User: What chemical problem does this site on 8-oxo-dGTP diphosphatase pose for a minibinder?

Target: MVGAAILDSVEQPTRVLAAQRAYPPALSGLWEFPGGKQEPGESAQDALVRECREELDVDVVLLDEVTPPAPEGWPLAGTAVMRVFVAVVTDAPTMDDAAGDPEALVRVGEDHLAVRWLPLADPAQILGLPWIPADLPIVAALLEMLRTE

Starting binder: SPHLTPEERRINATAMKLMDKFFAHALKALKDGDKEEFFLALEFLEMYYNFYYEMGNEELTDYASDLISELKRLYDEKYN

Predicted complex (target, then binder):
Amino acid sequence: MVGAAILDSVEQPTRVLAAQRAYPPALSGLWEFPGGKQEPGESAQDALVRECREELDVDVVLLDEVTPPAPEGWPLAGTAVMRVFVAVVTDAPTMDDAAGDPEALVRVGEDHLAVRWLPLADPAQILGLPWIPADLPIVAALLEMLRTE
Amino acid sequence: SPHLTPEERRINATAMKLMDKFFAHALKALKDGDKEEFFLALEFLEMYYNFYYEMGNEELTDYASDLISELKRLYDEKYN
Repeated sequence: MVGAAILDSVEQPTRVLAAQRAYPPALSGLWEFPGGKQEPGESAQDALVRECREELDVDVVLLDEVTPPAPEGWPLAGTAVMRVFVAVVTDAPTMDDAAGDPEALVRVGEDHLAVRWLPLADPAQILGLPWIPADLPIVAALLEMLRTE
Repeated sequence: SPHLTPEERRINATAMKLMDKFFAHALKALKDGDKEEFFLALEFLEMYYNFYYEMGNEELTDYASDLISELKRLYDEKYN
């Protein structure tokens, strides 16, 4: 599995994107990093570029990985693991062009109920979102990584 | 705790509500005889437990621990 922590900018990020799951019923309404399964022969970058196009109708480029506790990745339910990468939208209009509506930067597909751009200046708002349990430690690690940069 | 900020109280309330959701899902799975869904919900509660334990949030750690212990007891009652 691969996931994207999508930022609104490379140079001065102010927001990170979260996506609200539509299904299954046990996870519906909970928030996650957008992403999906890496296909055979597909790199993490190719998988996330494809998944972000499918789920959000957006082109991204990957930056640094959010370092997992083990080389295999972040633990998910069961035996599955996920690698998470910081990403930015390519060729997107500036926040000025979006007229203060950052949801206009992406289009929500069928897998999600909504998206939300969360302010990096307010870690409590980010951590207070109802994240999928497996994603919560990843959110905390992302915030620490961005604090030290 | 009486020393939590309003924002910390909101975070704890949200977390408890999420744990309640997975506890209710596990109870429904148990009633329906759906062992796979029961253990999935239990695993999610254990992930919350592990996170809040590492964060040092004693209130949420204890809340998660109590829910997990109760589910394990009910499972054993039904199948053992």

Expert: The site is mostly leucine, alanine and proline, spread over loops, strands and helices. Such side chains cannot form hydrogen bonds, so a binder must match their shape and find polar partners largely in the backbone. Every structure and binding effect described here is computed rather than measured.

User: The first round is K21R, in the binder's first helix, where the lysine hydrogen-bonds to the backbone of target S28. What happens?

Expert: Predicted affinity increases, and R21 enters the baseline. The arginine bonds to the backbone of target P25 and A26 as well as S28. Its broad guanidinium group probably spans this loop better than a single amine can.

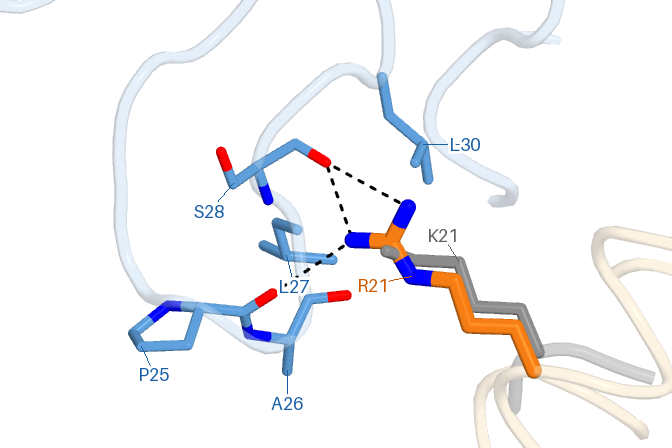
K21R beside target P25, A26 and S28, with the old side chain gray, the new one orange and target residues blue. The close-ups each come from a single predicted structure, whose polar contacts are dashed; the text follows the consensus of the predictions, so the two can differ.

User: What about L18R? That leucine rests against target L30 and P130.

Expert: It is predicted to destabilize the complex severely, so L18 stays. Arginine reaches the same partners, but binder Y48 loses its hydrogen bond to the backbone of target W131. A charge in this nonpolar spot may disturb the neighboring contacts.

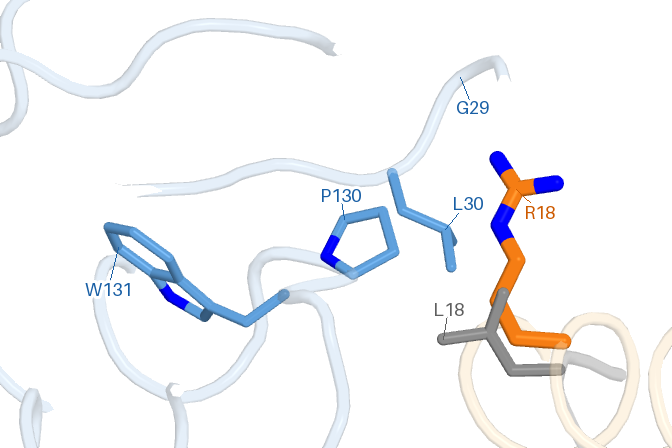
L18R with target L30, P130 and W131.

User: Binder F22, also in the first helix, touches target L27, L30 and P133. How does F22D fare?

Expert: The predicted effect is negative, and F22 is kept. Aspartate makes no lasting contact, binder F44 loses target A77, and the Y48 hydrogen bond disappears. The phenyl ring seems to supply packing that a short, charged group cannot.

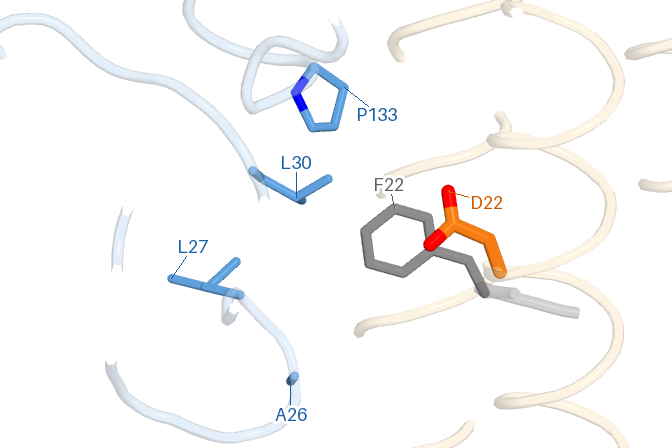
F22D with target L27, L30 and P133.

User: In the second helix, Y48 lies against target P133 and L136 while bonding to the W131 backbone. What does Y48R do?

Expert: Predicted affinity decreases sharply, and Y48 remains. The variant cannot be placed reliably, so its contacts are unknown. Arginine can donate hydrogen bonds, but presumably cannot replace the ring's fit on a nonpolar surface.

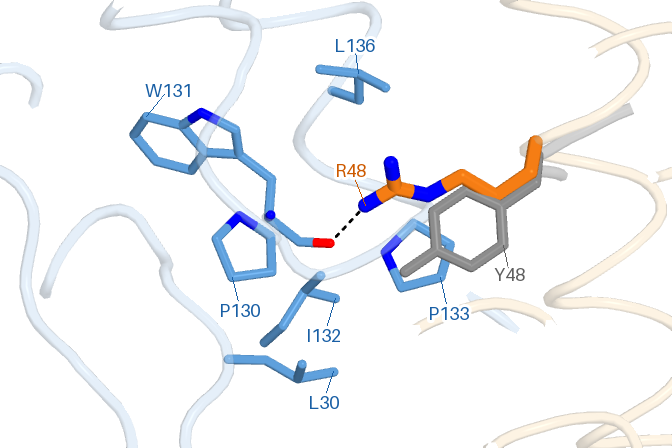
Y48R with target W131, P133 and L136.

User: And F44K? This second-helix phenylalanine contacts target L27, A77 and P133.

Expert: It is computed to be strongly unfavorable and is dropped. The binder settles into a different position, with K44 against target L30. Losing a ring that bridges separate target segments probably undermines the original arrangement.

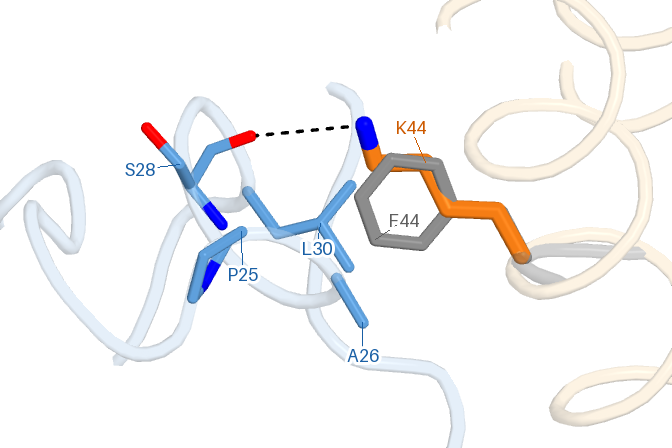
F44K with target A26, S28 and L30, the old binder laid onto the new pose.

User: Suppose F22I, F44W and M47W come together. Binder F22 and F44 share target L27 and P133, while M47 touches target L76, A77, P133 and A134.

Expert: The combination is predicted to weaken binding greatly, leaving the baseline unchanged. No trustworthy arrangement emerges. The tryptophans might crowd the interface, but no single substitution can be blamed.

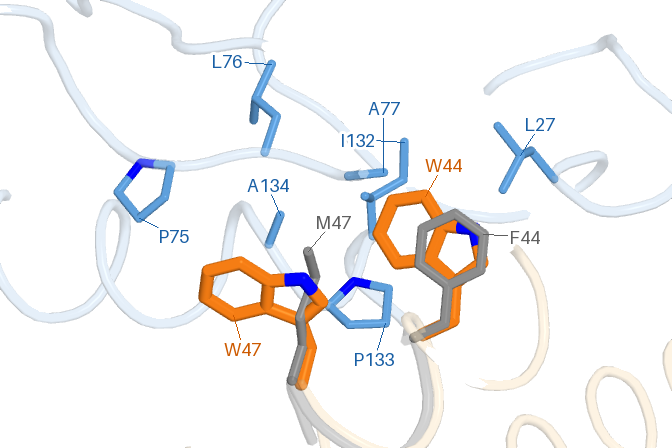
M47W and F44W with target L27, L76, A77 and P133.

User: What about R21Y, F22Y and F44M? They replace the arginine bonded to the target's P25–S28 loop and both rings on target L27.

Expert: The predicted effect is strongly negative, and none is retained. The binder's placement is uncertain. Tyrosine is unlikely to reproduce arginine's bonding, though the other changes could matter as much.

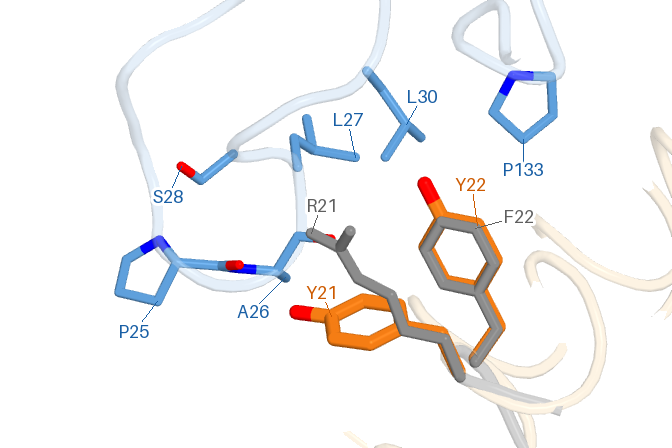
F22Y and R21Y with target P25, A26, L27 and L30, the variant laid onto the earlier pose.

User: Another round combines I11N, E43W and F44W. In the baseline, I11 touches target A124 and G128, E43 meets target A77 and bonds to the G78 backbone, and F44 also meets A77.

Expert: Predicted affinity decreases steeply, so all three are discarded. With no dependable structure, the cause stays open. F44W has now appeared in two unfavorable sets, but never alone.

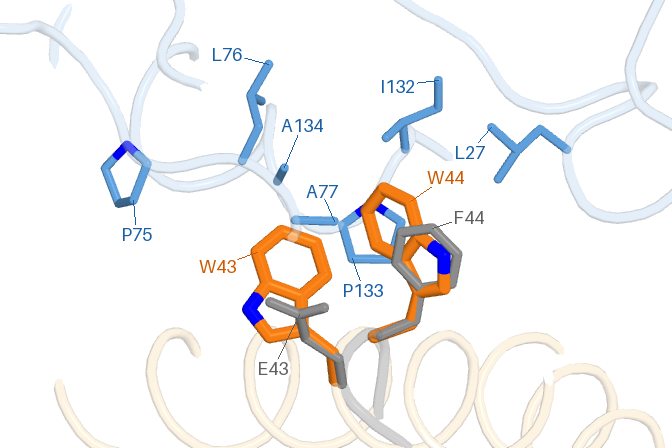
F44W and E43W with target L27, L76, A77 and P133.

User: Binder F51, in the second helix, covers target L136, P137 and A140. How does F51I compare?

Expert: It is predicted to destabilize the complex greatly, and F51 stays. No convincing placement is found. Isoleucine is nonpolar too, but may be too short to cover this stretch of target helix.

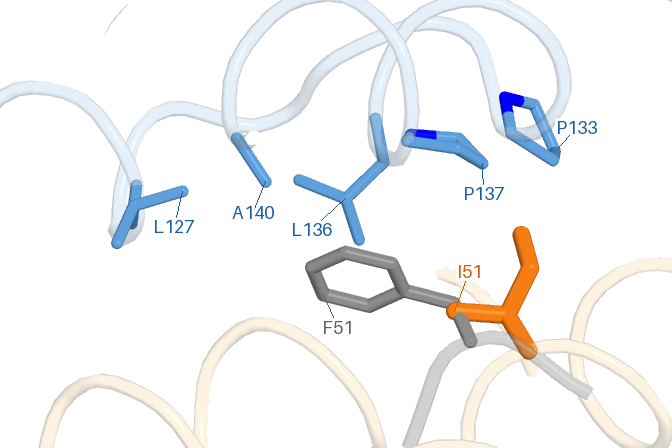
F51I with target L136, P137 and A140.

User: What of R21K, Y48F and F51Y together? R21 bonds to the target's P25–S28 loop, Y48 to target W131, and F51 lies on target L136, P137 and A140.

Expert: The set is computed to be highly unfavorable and is not adopted. The modelled position is unreliable. R21K undoes the earlier gain, Y48F removes a hydrogen-bonding hydroxyl and F51Y adds a hydroxyl beside nonpolar residues, but their shares cannot be separated.

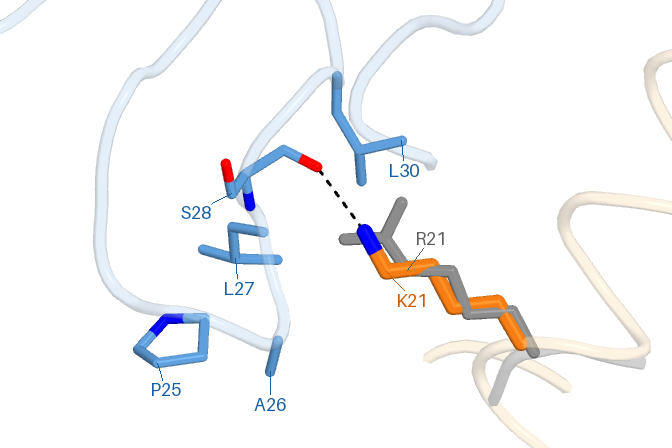
R21K with target P25, A26 and S28.

User: What happens with I11W, at the first-helix position touching target A124 and G128?

Expert: It is predicted to weaken binding substantially, so I11 is kept. Tryptophan gives up A124, lies against target L127 and G128, and hydrogen-bonds to the L127 backbone. Those contacts do not explain so large a loss, though the bulky ring may fit awkwardly.

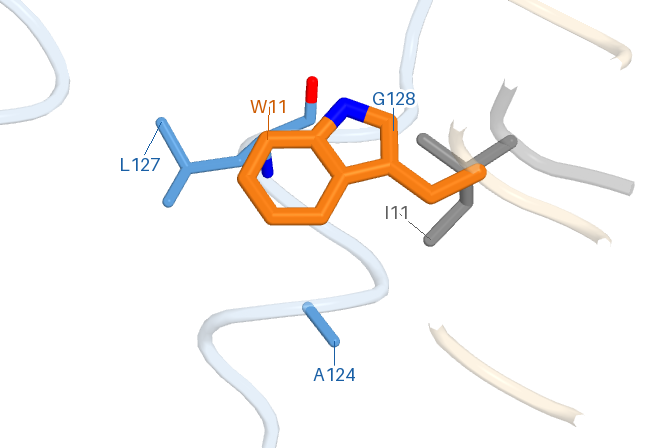
I11W with target A124, L127 and G128.

User: And F22Y alone, on the ring that meets target L27, L30 and P133?

Expert: Predicted affinity decreases greatly, and F22 again remains. Tyrosine keeps L30 and P133 but loses L27. As with aspartate, a polar group seems ill suited here, although the contacts do not show why tyrosine costs more.

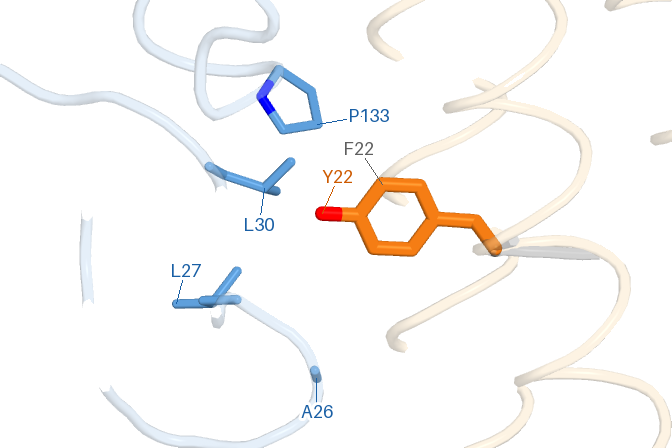
F22Y with target L27, L30 and P133.

User: How about F51L, again replacing the ring over target L136, P137 and A140?

Expert: The predicted effect is heavily negative, so the baseline stands. As with isoleucine, the binder's position is in doubt. Both results suggest that this patch needs phenylalanine's reach or flat face, beyond mere hydrophobicity.

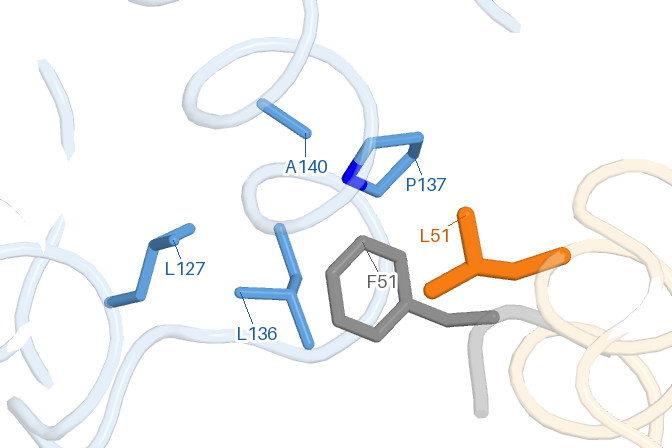
F51L with target L136, P137 and A140.

User: Consider D20Y, H25Y and F44Y together. Binder D20 has no persistent target contact, H25 only grazes target A26, and F44 sits on target L27, A77 and P133.

Expert: This is predicted to stabilize the complex, and all three join the baseline. Y25 rests more fully on A26, Y44 keeps the phenylalanine's partners, and Y20 makes no regular contact. Better coverage of A26 could contribute, but no substitution is isolated.

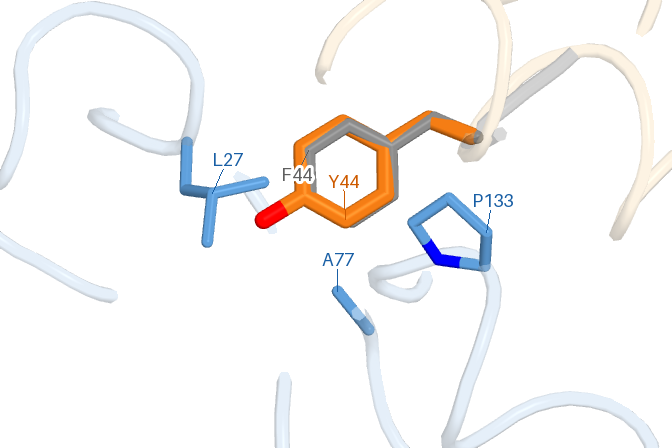
F44Y with target L27, A77 and P133.

User: What does N50D do? That second-helix asparagine has no lasting contact with the target.

Expert: Predicted affinity is essentially unchanged, and N50 is retained. Aspartate does not engage the target either, which probably explains why the added charge matters so little.

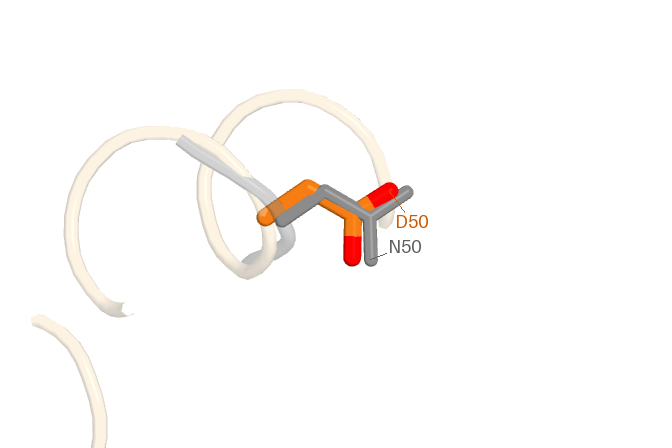
N50D, with no target residue close enough to be drawn.

User: And M19Y, in the first helix, where methionine likewise makes no consistent target contact?

Expert: It is predicted to strengthen binding, and Y19 is carried forward. The tyrosine stays off the target, but contacts shift elsewhere. Binder I11 gains target L127, and binder T14 now touches target G128 and hydrogen-bonds to its backbone. Binder E7 is no longer close to the like charge of target D122, while binder F22 loses target P133. The benefit therefore looks indirect, perhaps through a change in how the helix sits.

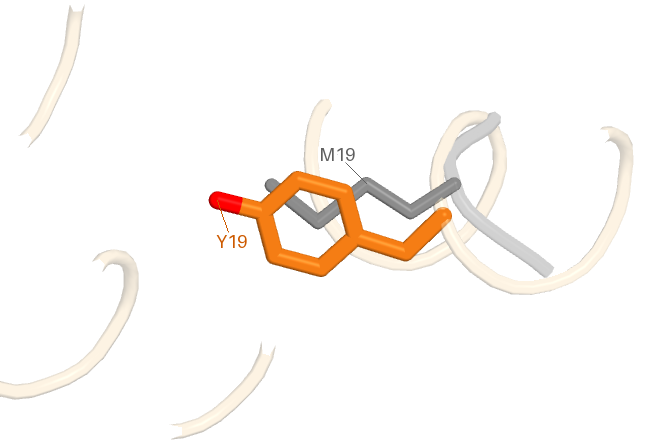
M19Y, with no target residue close enough to be drawn.

User: Which design is best overall?

Expert: The one carrying M19Y, D20Y, K21R, H25Y and F44Y. Its predicted affinity is far higher than that of the start, and its interface is modelled with confidence.

Final binder: SPHLTPEERRINATAMKLYYRFFAYALKALKDGDKEEFFLALEYLEMYYNFYYEMGNEELTDYASDLISELKRLYDEKYN

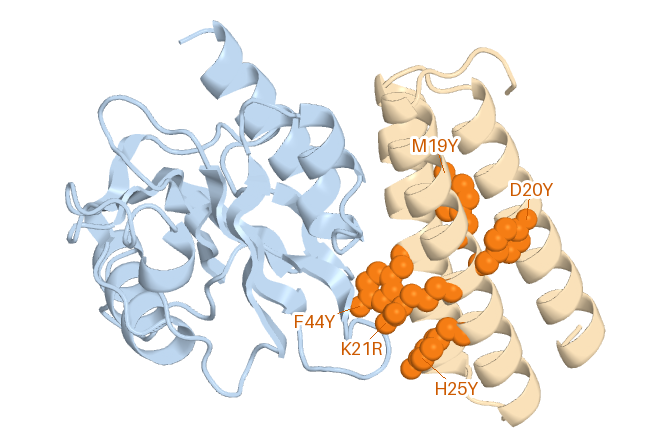
The whole final complex, with the target pale blue, the binder pale orange and side chains that differ from the start as orange spheres.

User: So what does this target want from a binder?

Expert: The predictions favor close-fitting nonpolar side chains, supported by hydrogen bonds to the target's backbone.

In the binder's first helix, they favor I11 against target A124 and L127, L18 against target L30 and P130, and F22 against target L27 and L30. Arginine is preferred to lysine at 21 for bonding to the target's P25–S28 loop. Tyrosine at 19 appears to help indirectly.

In the second helix, they favor a phenylalanine or tyrosine ring at 44 across target L27, A77 and P133, Y48 on target P133 and L136 with its bond to the W131 backbone, and F51 over target L136, P137 and A140. Binder T14, Y25, E43 and M47 add contacts, though none is tested alone.

The predictions argue against charged replacements at 18, 22, 44 and 48, tyrosine at 22, tryptophan at 11, and leucine or isoleucine at 51. Even a chemically similar replacement can carry a large predicted cost on this surface.